# Substitutions in a minibinder against a DUF3450 domain-containing protein

The target was a DUF3450 domain-containing protein from Lentilactobacillus.

Target sequence: MDVKQVISDMISLGGLGGLATLIGTIWAIIHEHKKDERQDDEDRRKLDDWLIQKVKETSDDAMKNMQNKYQDLKADFDQLSKEKDQMQKQLGQQIALKEEENRSLRESNRRLKETNRALKQENNEYRSKYGMLNKGDL

Starting binder sequence: MSEEARKELMELYKQIGEKAEKLKKLAEKLGKEGYLTPEEEKEGDRLAKEIKELSKKVNKIYDEES

Folding the sequences together gives this model.
Amino acid sequence: MDVKQVISDMISLGGLGGLATLIGTIWAIIHEHKKDERQDDEDRRKLDDWLIQKVKETSDDAMKNMQNKYQDLKADFDQLSKEKDQMQKQLGQQIALKEEENRSLRESNRRLKETNRALKQENNEYRSKYGMLNKGDL
Amino acid sequence: MSEEARKELMELYKQIGEKAEKLKKLAEKLGKEGYLTPEEEKEGDRLAKEIKELSKKVNKIYDEES
Repeated sequence: MDVKQVISDMISLGGLGGLATLIGTIWAIIHEHKKDERQDDEDRRKLDDWLIQKVKETSDDAMKNMQNKYQDLKADFDQLSKEKDQMQKQLGQQIALKEEENRSLRESNRRLKETNRALKQENNEYRSKYGMLNKGDL
Repeated sequence: MSEEARKELMELYKQIGEKAEKLKKLAEKLGKEGYLTPEEEKEGDRLAKEIKELSKKVNKIYDEES
């Protein structure tokens, strides 16, 4: 199994979980190599240096990726919060206008009922006073 | 995505980024000096485990919201 090939394949798969898992995996490989220091030759040193460089590069990539996603989510959250506040204000204003309209309509109905009662009373007084008004009079 | 999920993701991204930066610094020291103290080795192992666990939480949130 070629460690460089396996790690390169994992890097090319990418993604949020892939980068984070890859960091952990490379660190574990470096730690295992350091524990087993039975031979300190040039090929082992080159591999260890490569692995250390890959941890650094992958950590930088993950940090930039996470910072970008954090900023995107924060901007979305701030915009949605603004829209929610504006919607709540607009709904409150609509409710207040509807309540005023209802109040105005009820007042109008009250006045119309009073006017009807007064007209009915006036008609009754004319009928009592003159007694002569019939549907057929003109 | 729910508002709670967005907040949790923002916190998780922040934590992953901070821990990745710390692990990078340990790797830089290891490359320059060729060794880490036992305390630094434990810190690196802990950071690596925490990054993995945080990544699993991020993936779980996306799976639940999809």

All structures and effects on binding were computed rather than measured.

## Round 1: p.Ser55Thr

Ser55, in the binder's second helix, formed a hydrogen bond with the backbone of target Gly17. The p.Ser55Thr variant was predicted to bind about as strongly as the starting design, which remained the current lead. Thr55 rested against Gly17 without that bond, and binder Arg6 gained contact with target Leu80. The added packing may have offset the lost polar interaction.

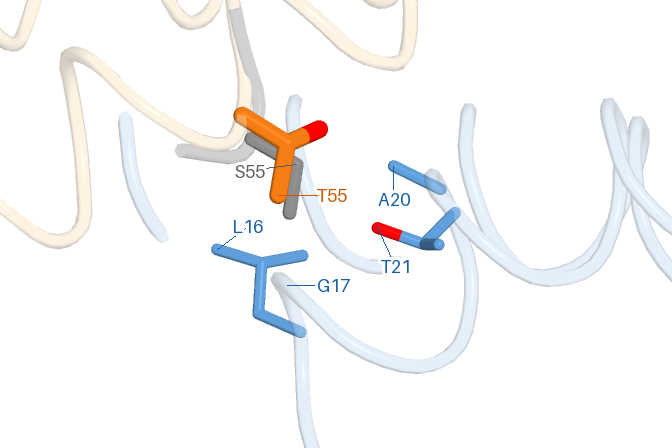
The p.Ser55Thr site, with the old side chain in gray, the new one in orange and target Leu16, Gly17, Ala20 and Thr21 in blue. In every panel, a dashed line is a polar contact in that particular model; a bond that most other predictions lack is treated as absent in the text.

## Round 2: p.Leu23Tyr

Leu23, in the binder's first helix, lay against target Ile23 and Trp27. Carrying p.Leu23Tyr, the binder was predicted to attach less firmly, and the substitution was dropped. The variant could not be placed reliably on the target, so its contacts were unknown. A large ring with a polar hydroxyl may have fitted poorly in this hydrophobic space.

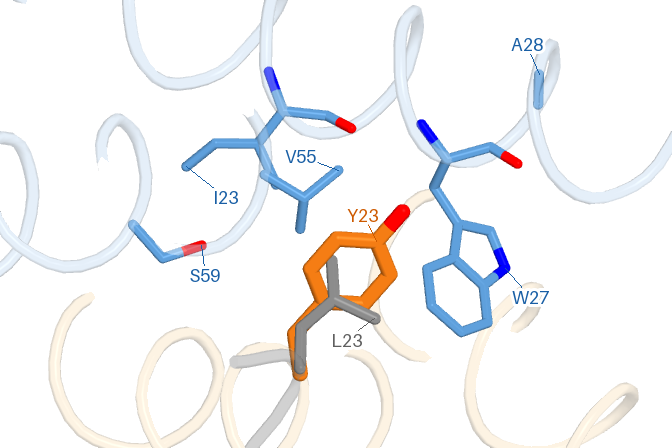
The p.Leu23Tyr variant laid onto the earlier design's pose, with target Ile23, Trp27, Val55 and Ser59.

## Round 3: p.Lys24Glu

Binder Lys24, in the first helix, touched target Lys56 and formed a salt bridge with target Asp60. The p.Lys24Glu substitution yielded a binder expected to grip the target less firmly than the current lead, which was retained. No dependable binding arrangement emerged. Reversing the charge presumably replaced attraction to Asp60 with repulsion between two carboxylates.

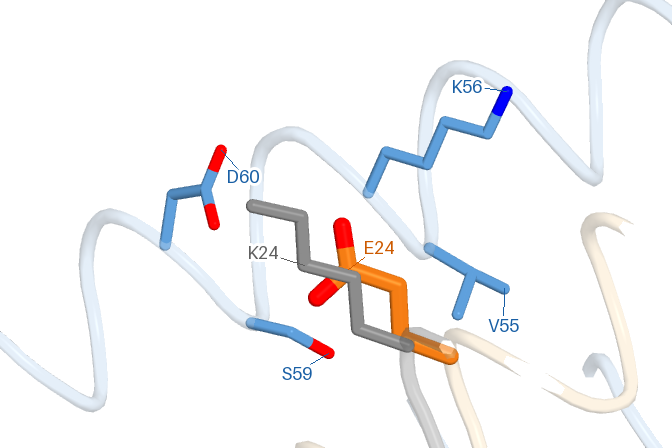
The p.Lys24Glu site with target Val55, Lys56, Ser59 and Asp60.

## Round 4: p.Leu9Trp

Leu9, in the binder's first helix, made a hydrophobic contact with target Leu73. The p.Leu9Trp variant was computed to bind less strongly and was set aside. Its position on the target was uncertain. Although tryptophan is also hydrophobic, its broad, rigid indole may have been too bulky to reproduce the fit between two leucines.

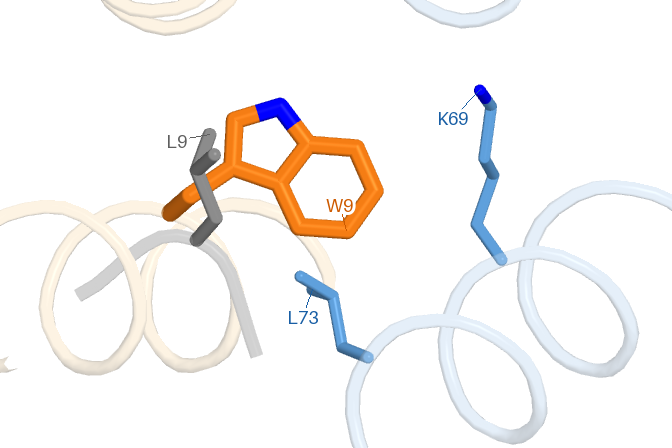
The p.Leu9Trp site beside target Lys69 and Leu73.

## Round 5: p.Glu21Met

Binder Glu21, in the first helix, rested against target Met63. Carrying p.Glu21Met, the binder was predicted to attach with about equal firmness, so the current lead stood. Met21 kept the same partner, while the backbone of Gly34 in the binder's loop lost its hydrogen bond to target Lys34. Glutamate and methionine both have flexible, unbranched stems, which may have served similarly against Met63.

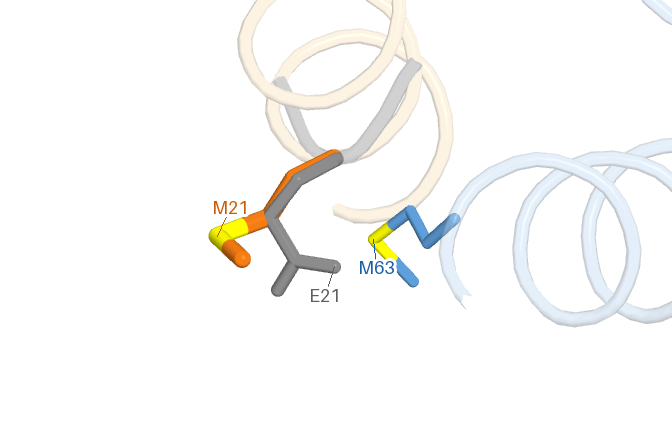
The p.Glu21Met site with target Met63.

## Round 6: p.Ala48Tyr

Ala48, in the binder's second helix, touched target Trp27. The p.Ala48Tyr substitution gave a binder modelled to grip less firmly than the current lead, and it was not kept. The complex was too uncertain for contacts to be assigned. Alanine's small methyl group lets helices approach closely, and a tyrosine ring probably obstructed that approach.

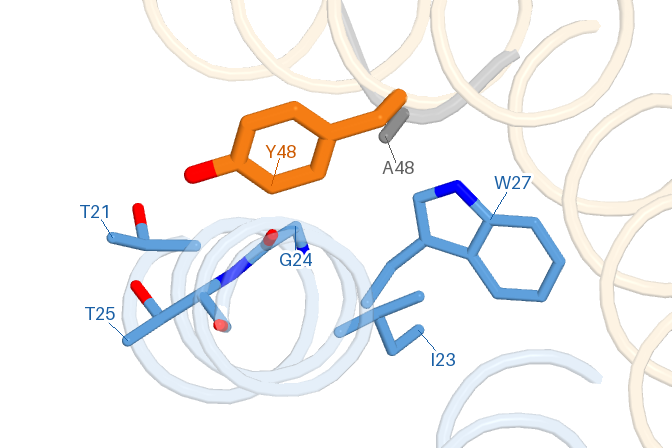
The p.Ala48Tyr variant superimposed on the earlier design's pose, with target Ile23, Gly24, Thr25 and Trp27.

## Round 7: p.Met10Tyr

Met10, in the binder's first helix, sat among target Tyr70, Leu73 and Lys74. The p.Met10Tyr variant was predicted to bind less strongly, leaving the current lead unchanged. No reliable placement was obtained. Methionine can bend to follow an uneven surface, whereas a rigid aromatic ring may have been unable to settle among these neighbours.

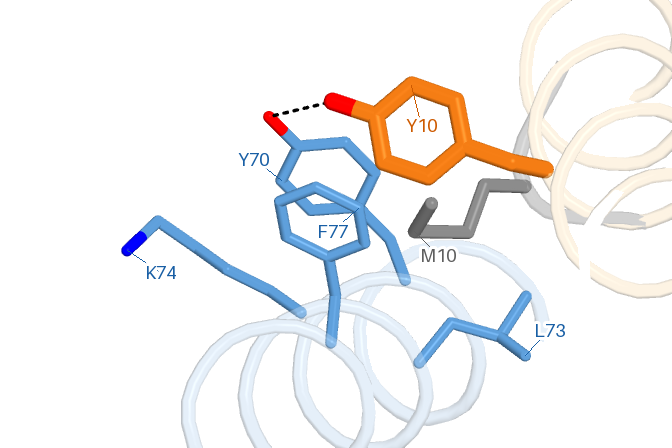
The p.Met10Tyr site with target Tyr70, Leu73, Lys74 and Phe77.

## Round 8: p.Glu21Ile

Binder Glu21, the neighbour of target Met63, was next replaced with isoleucine. Carrying p.Glu21Ile, the binder was expected to attach less firmly, and the substitution was discarded. Its contacts could not be established. Because methionine had been tolerated, loss of charge alone was an unlikely cause. Isoleucine's branch next to the backbone may instead have disturbed the local fit.

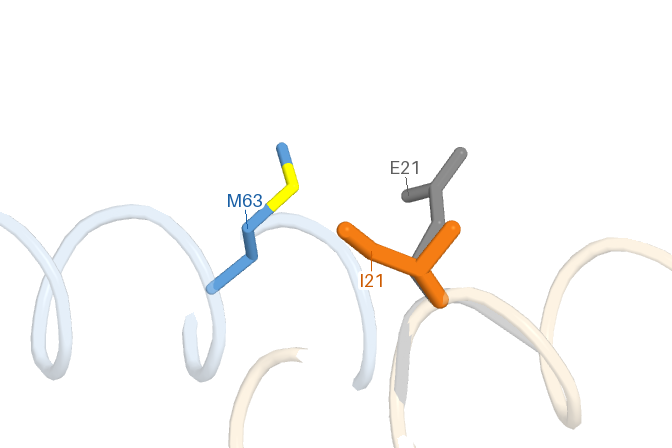
The p.Glu21Ile site beside target Met63.

## Round 9: p.Lys14Tyr

Lys14, in the binder's first helix, had no consistent contact with the target. The p.Lys14Tyr substitution yielded a binder predicted to grip less firmly than the current lead, which stayed in place. The variant had no well-defined position on the target, and the contacts did not explain the result.

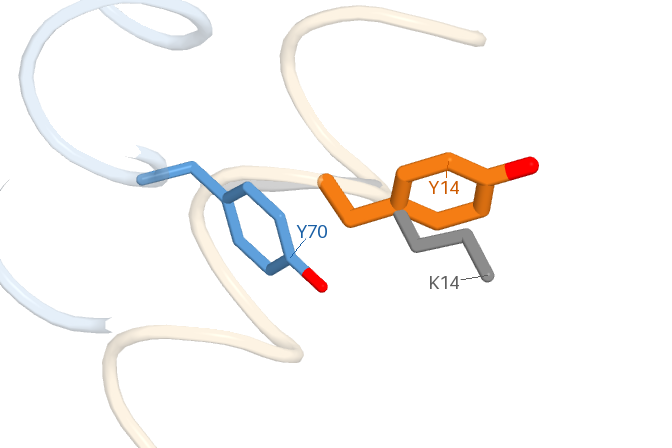
The p.Lys14Tyr site with target Tyr70.

## Round 10: p.Glu28Tyr

Glu28, late in the binder's first helix, lay against target Lys56. The p.Glu28Tyr variant was computed to bind less strongly and was not carried forward. Its binding geometry remained unresolved. Although Glu28 had shown no salt bridge, its negative charge may have complemented the lysine in a way that a bulky, neutral ring could not.

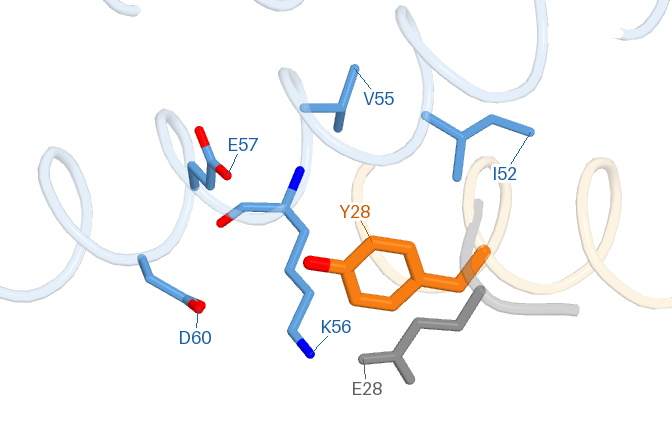
The p.Glu28Tyr site with target Ile52, Val55, Lys56, Glu57 and Asp60.

## Round 11: p.Met10Ala

Binder Met10, in contact with target Tyr70, Leu73 and Lys74, was shortened to alanine. Carrying p.Met10Ala, the binder was predicted to attach less firmly, so methionine was retained. No trustworthy arrangement of the complex emerged, but alanine probably left hydrophobic space unfilled. Together with p.Met10Tyr, this suggested that the position needed both length and flexibility.

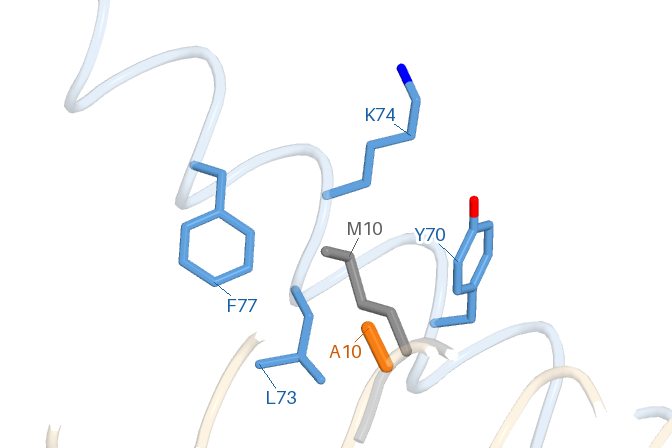
The p.Met10Ala site among target Tyr70, Leu73, Lys74 and Phe77.

## Round 12: p.Glu41Asp

Glu41, in the binder's second helix, only grazed target His31. The p.Glu41Asp substitution gave a binder expected to grip about as firmly as the current lead, which was kept. Asp41 was similarly marginal. Elsewhere, binder Lys14 and Ala20 reached target Tyr70 and Met63, respectively, while binder Ala27 switched from target Val55 to Lys56 and binder Lys24 lost contact with that lysine. Shortening a peripheral side chain while preserving its charge apparently mattered little.

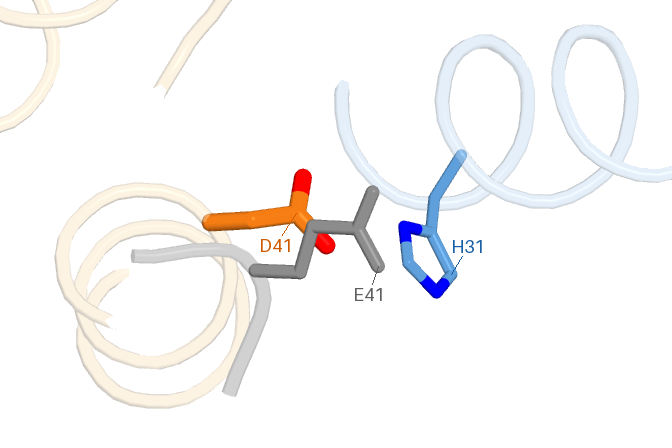
The p.Glu41Asp site with target His31.

## Round 13: p.Tyr13Phe

Tyr13, in the binder's first helix, was surrounded by target Leu16, Met66, Lys69, Tyr70 and Leu73. The p.Tyr13Phe variant was predicted to bind less strongly and was dropped. It could not be positioned with confidence. Phenylalanine lacks only the hydroxyl, so that group appeared to matter, but Tyr13 had shown no hydrogen bond to the target that would explain why.

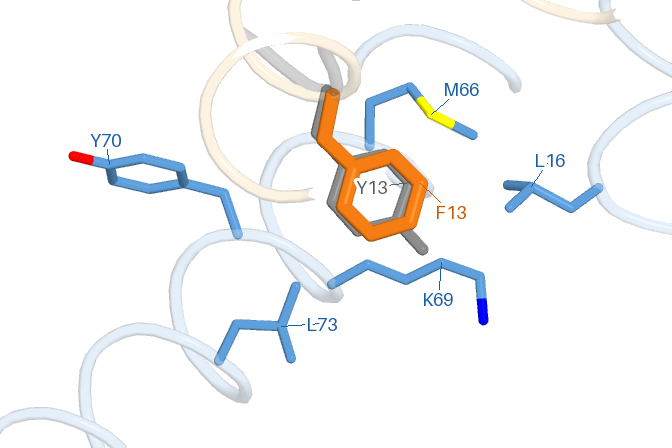
The p.Tyr13Phe site with target Leu16, Met66, Lys69, Tyr70 and Leu73.

## Round 14: p.Glu3Met

Glu3, near the start of the binder's first helix, touched target Phe77. Carrying p.Glu3Met, the binder was predicted to attach far more firmly, and this variant became the current lead.

Met3 kept the contact with target Phe77 and extended to Leu80 and Ser81. Binder Arg6 also gained target Phe77 and Leu80, and binder Lys14 reached target Tyr70. Farther along the helix, binder Lys24, Ala27 and Leu30 lost contact with target Lys56, Val55 and Lys34, respectively. A flexible, nonpolar side chain probably covered the hydrophobic patch at Phe77 and Leu80 better than a carboxylate, which is costly to shield from water.

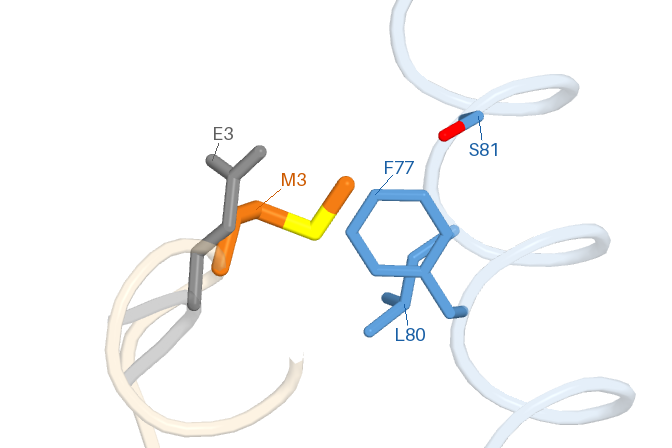
The p.Glu3Met site with target Phe77, Leu80 and Ser81.

## Round 15: p.Arg6Tyr

In the current lead, Arg6 of the first helix lay along target Leu73, Phe77 and Leu80. Adding p.Arg6Tyr yielded a binder computed to grip less firmly, so arginine was retained.

Tyr6 kept those partners and also touched target Asp76. Binder Ala27 regained target Val55, and the backbones of binder Gly34 and Gly44 formed hydrogen bonds with target Lys34 and Trp27, respectively. These added contacts did not account for the outcome. One possibility was that arginine's positive charge suited the nearby Asp76 better than a neutral ring did.

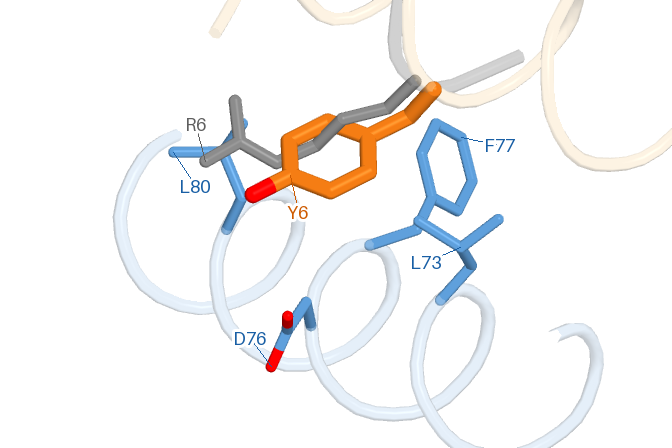
The p.Arg6Tyr site with target Leu73, Asp76, Phe77 and Leu80.

## Round 16: p.Gly44Pro

Gly44, in the binder's second helix, made only glancing contact with target Trp27. The p.Gly44Pro variant was predicted to bind more strongly and became the current lead, with Met3 retained.

Pro44 rested against target Trp27, as binder Leu30 now did too. Binder Ala27 and Lys52 gained contact with target Val55 and Ala20, respectively. Meanwhile, binder Leu23 lost contact with Trp27, and binder Asp45 lost hydrogen bonds to target Trp27 and His31. Proline often disrupts helices, but here its compact ring may have offered the indole enough nonpolar surface to outweigh any strain and the lost bonds.

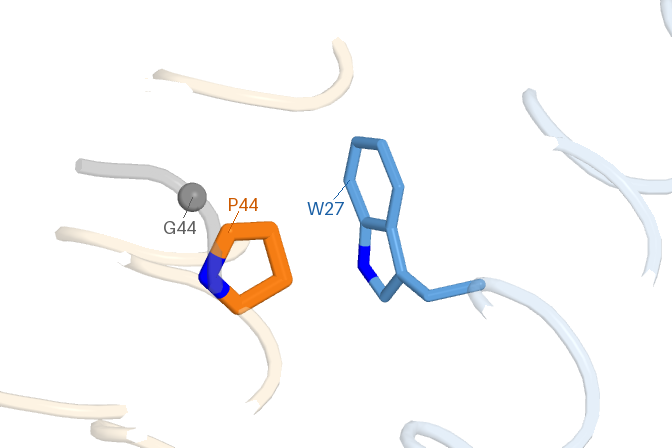
The p.Gly44Pro site beside target Trp27.

## Round 17: p.Leu23Val

In the current lead, Leu23 of the first helix touched only target Ile23. Carrying p.Leu23Val, the binder was expected to attach more firmly, and the substitution was kept alongside Met3 and Pro44.

Binder Val23 preserved the contact with target Ile23. The backbone of binder Glu41 gained a hydrogen bond to target Trp27, while binder Lys52 lost contact with target Ala20. The smaller side chain may have let the binder settle better around Trp27, a reading consistent with the earlier result for bulky tyrosine. Valine was tested only with Met3 and Pro44 present, so its benefit may have depended on them.

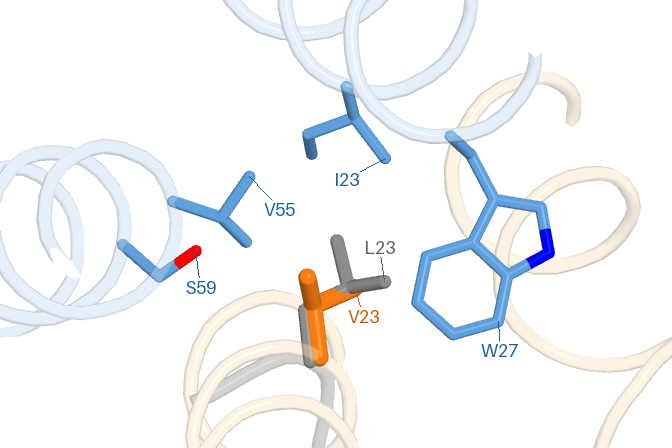
The p.Leu23Val site with target Ile23, Trp27, Val55 and Ser59.

## Final design: p.Glu3Met + p.Leu23Val + p.Gly44Pro

The best design overall carried p.Glu3Met + p.Leu23Val + p.Gly44Pro. It was predicted to bind far more strongly than the starting design, and its interface was modelled with confidence.

Final binder sequence: MSMEARKELMELYKQIGEKAEKVKKLAEKLGKEGYLTPEEEKEPDRLAKEIKELSKKVNKIYDEES

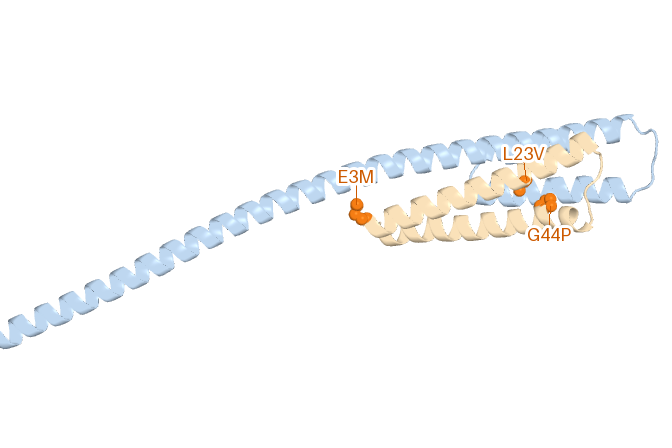
The whole final complex, with the target in pale blue, the binder in pale orange and the substituted side chains Met3, Val23 and Pro44 as orange spheres.

## What the predictions favored against this target

The predictions favored a largely hydrophobic helix face along the target surface from Met66 to Ser81. Flexible methionines suited binder position 3, against target Phe77 and Leu80, and position 10, against target Tyr70 and Leu73. On the same binder face, leucine was preferred to tryptophan at position 9, and tyrosine to phenylalanine at position 13.

Complementary charges were favored alongside this packing. In the final design, binder Arg6 and Lys24 formed salt bridges with target Asp76 and Asp60, respectively, and binder Glu28 lay against target Lys56. Around target Ala20, Ile23 and Trp27, compact nonpolar binder residues fared best: Val23, Pro44 and Ala48. Binder positions 41 and 55 tolerated conservative substitutions without gain, and position 21 accepted methionine but not isoleucine.

The predictions argued against reversing the charge of binder Lys24, shortening Met10 to alanine or introducing large rings. Every aromatic substitution tried, at binder positions 6, 9, 10, 13, 14, 23, 28 and 48, weakened predicted binding, even when it added contacts.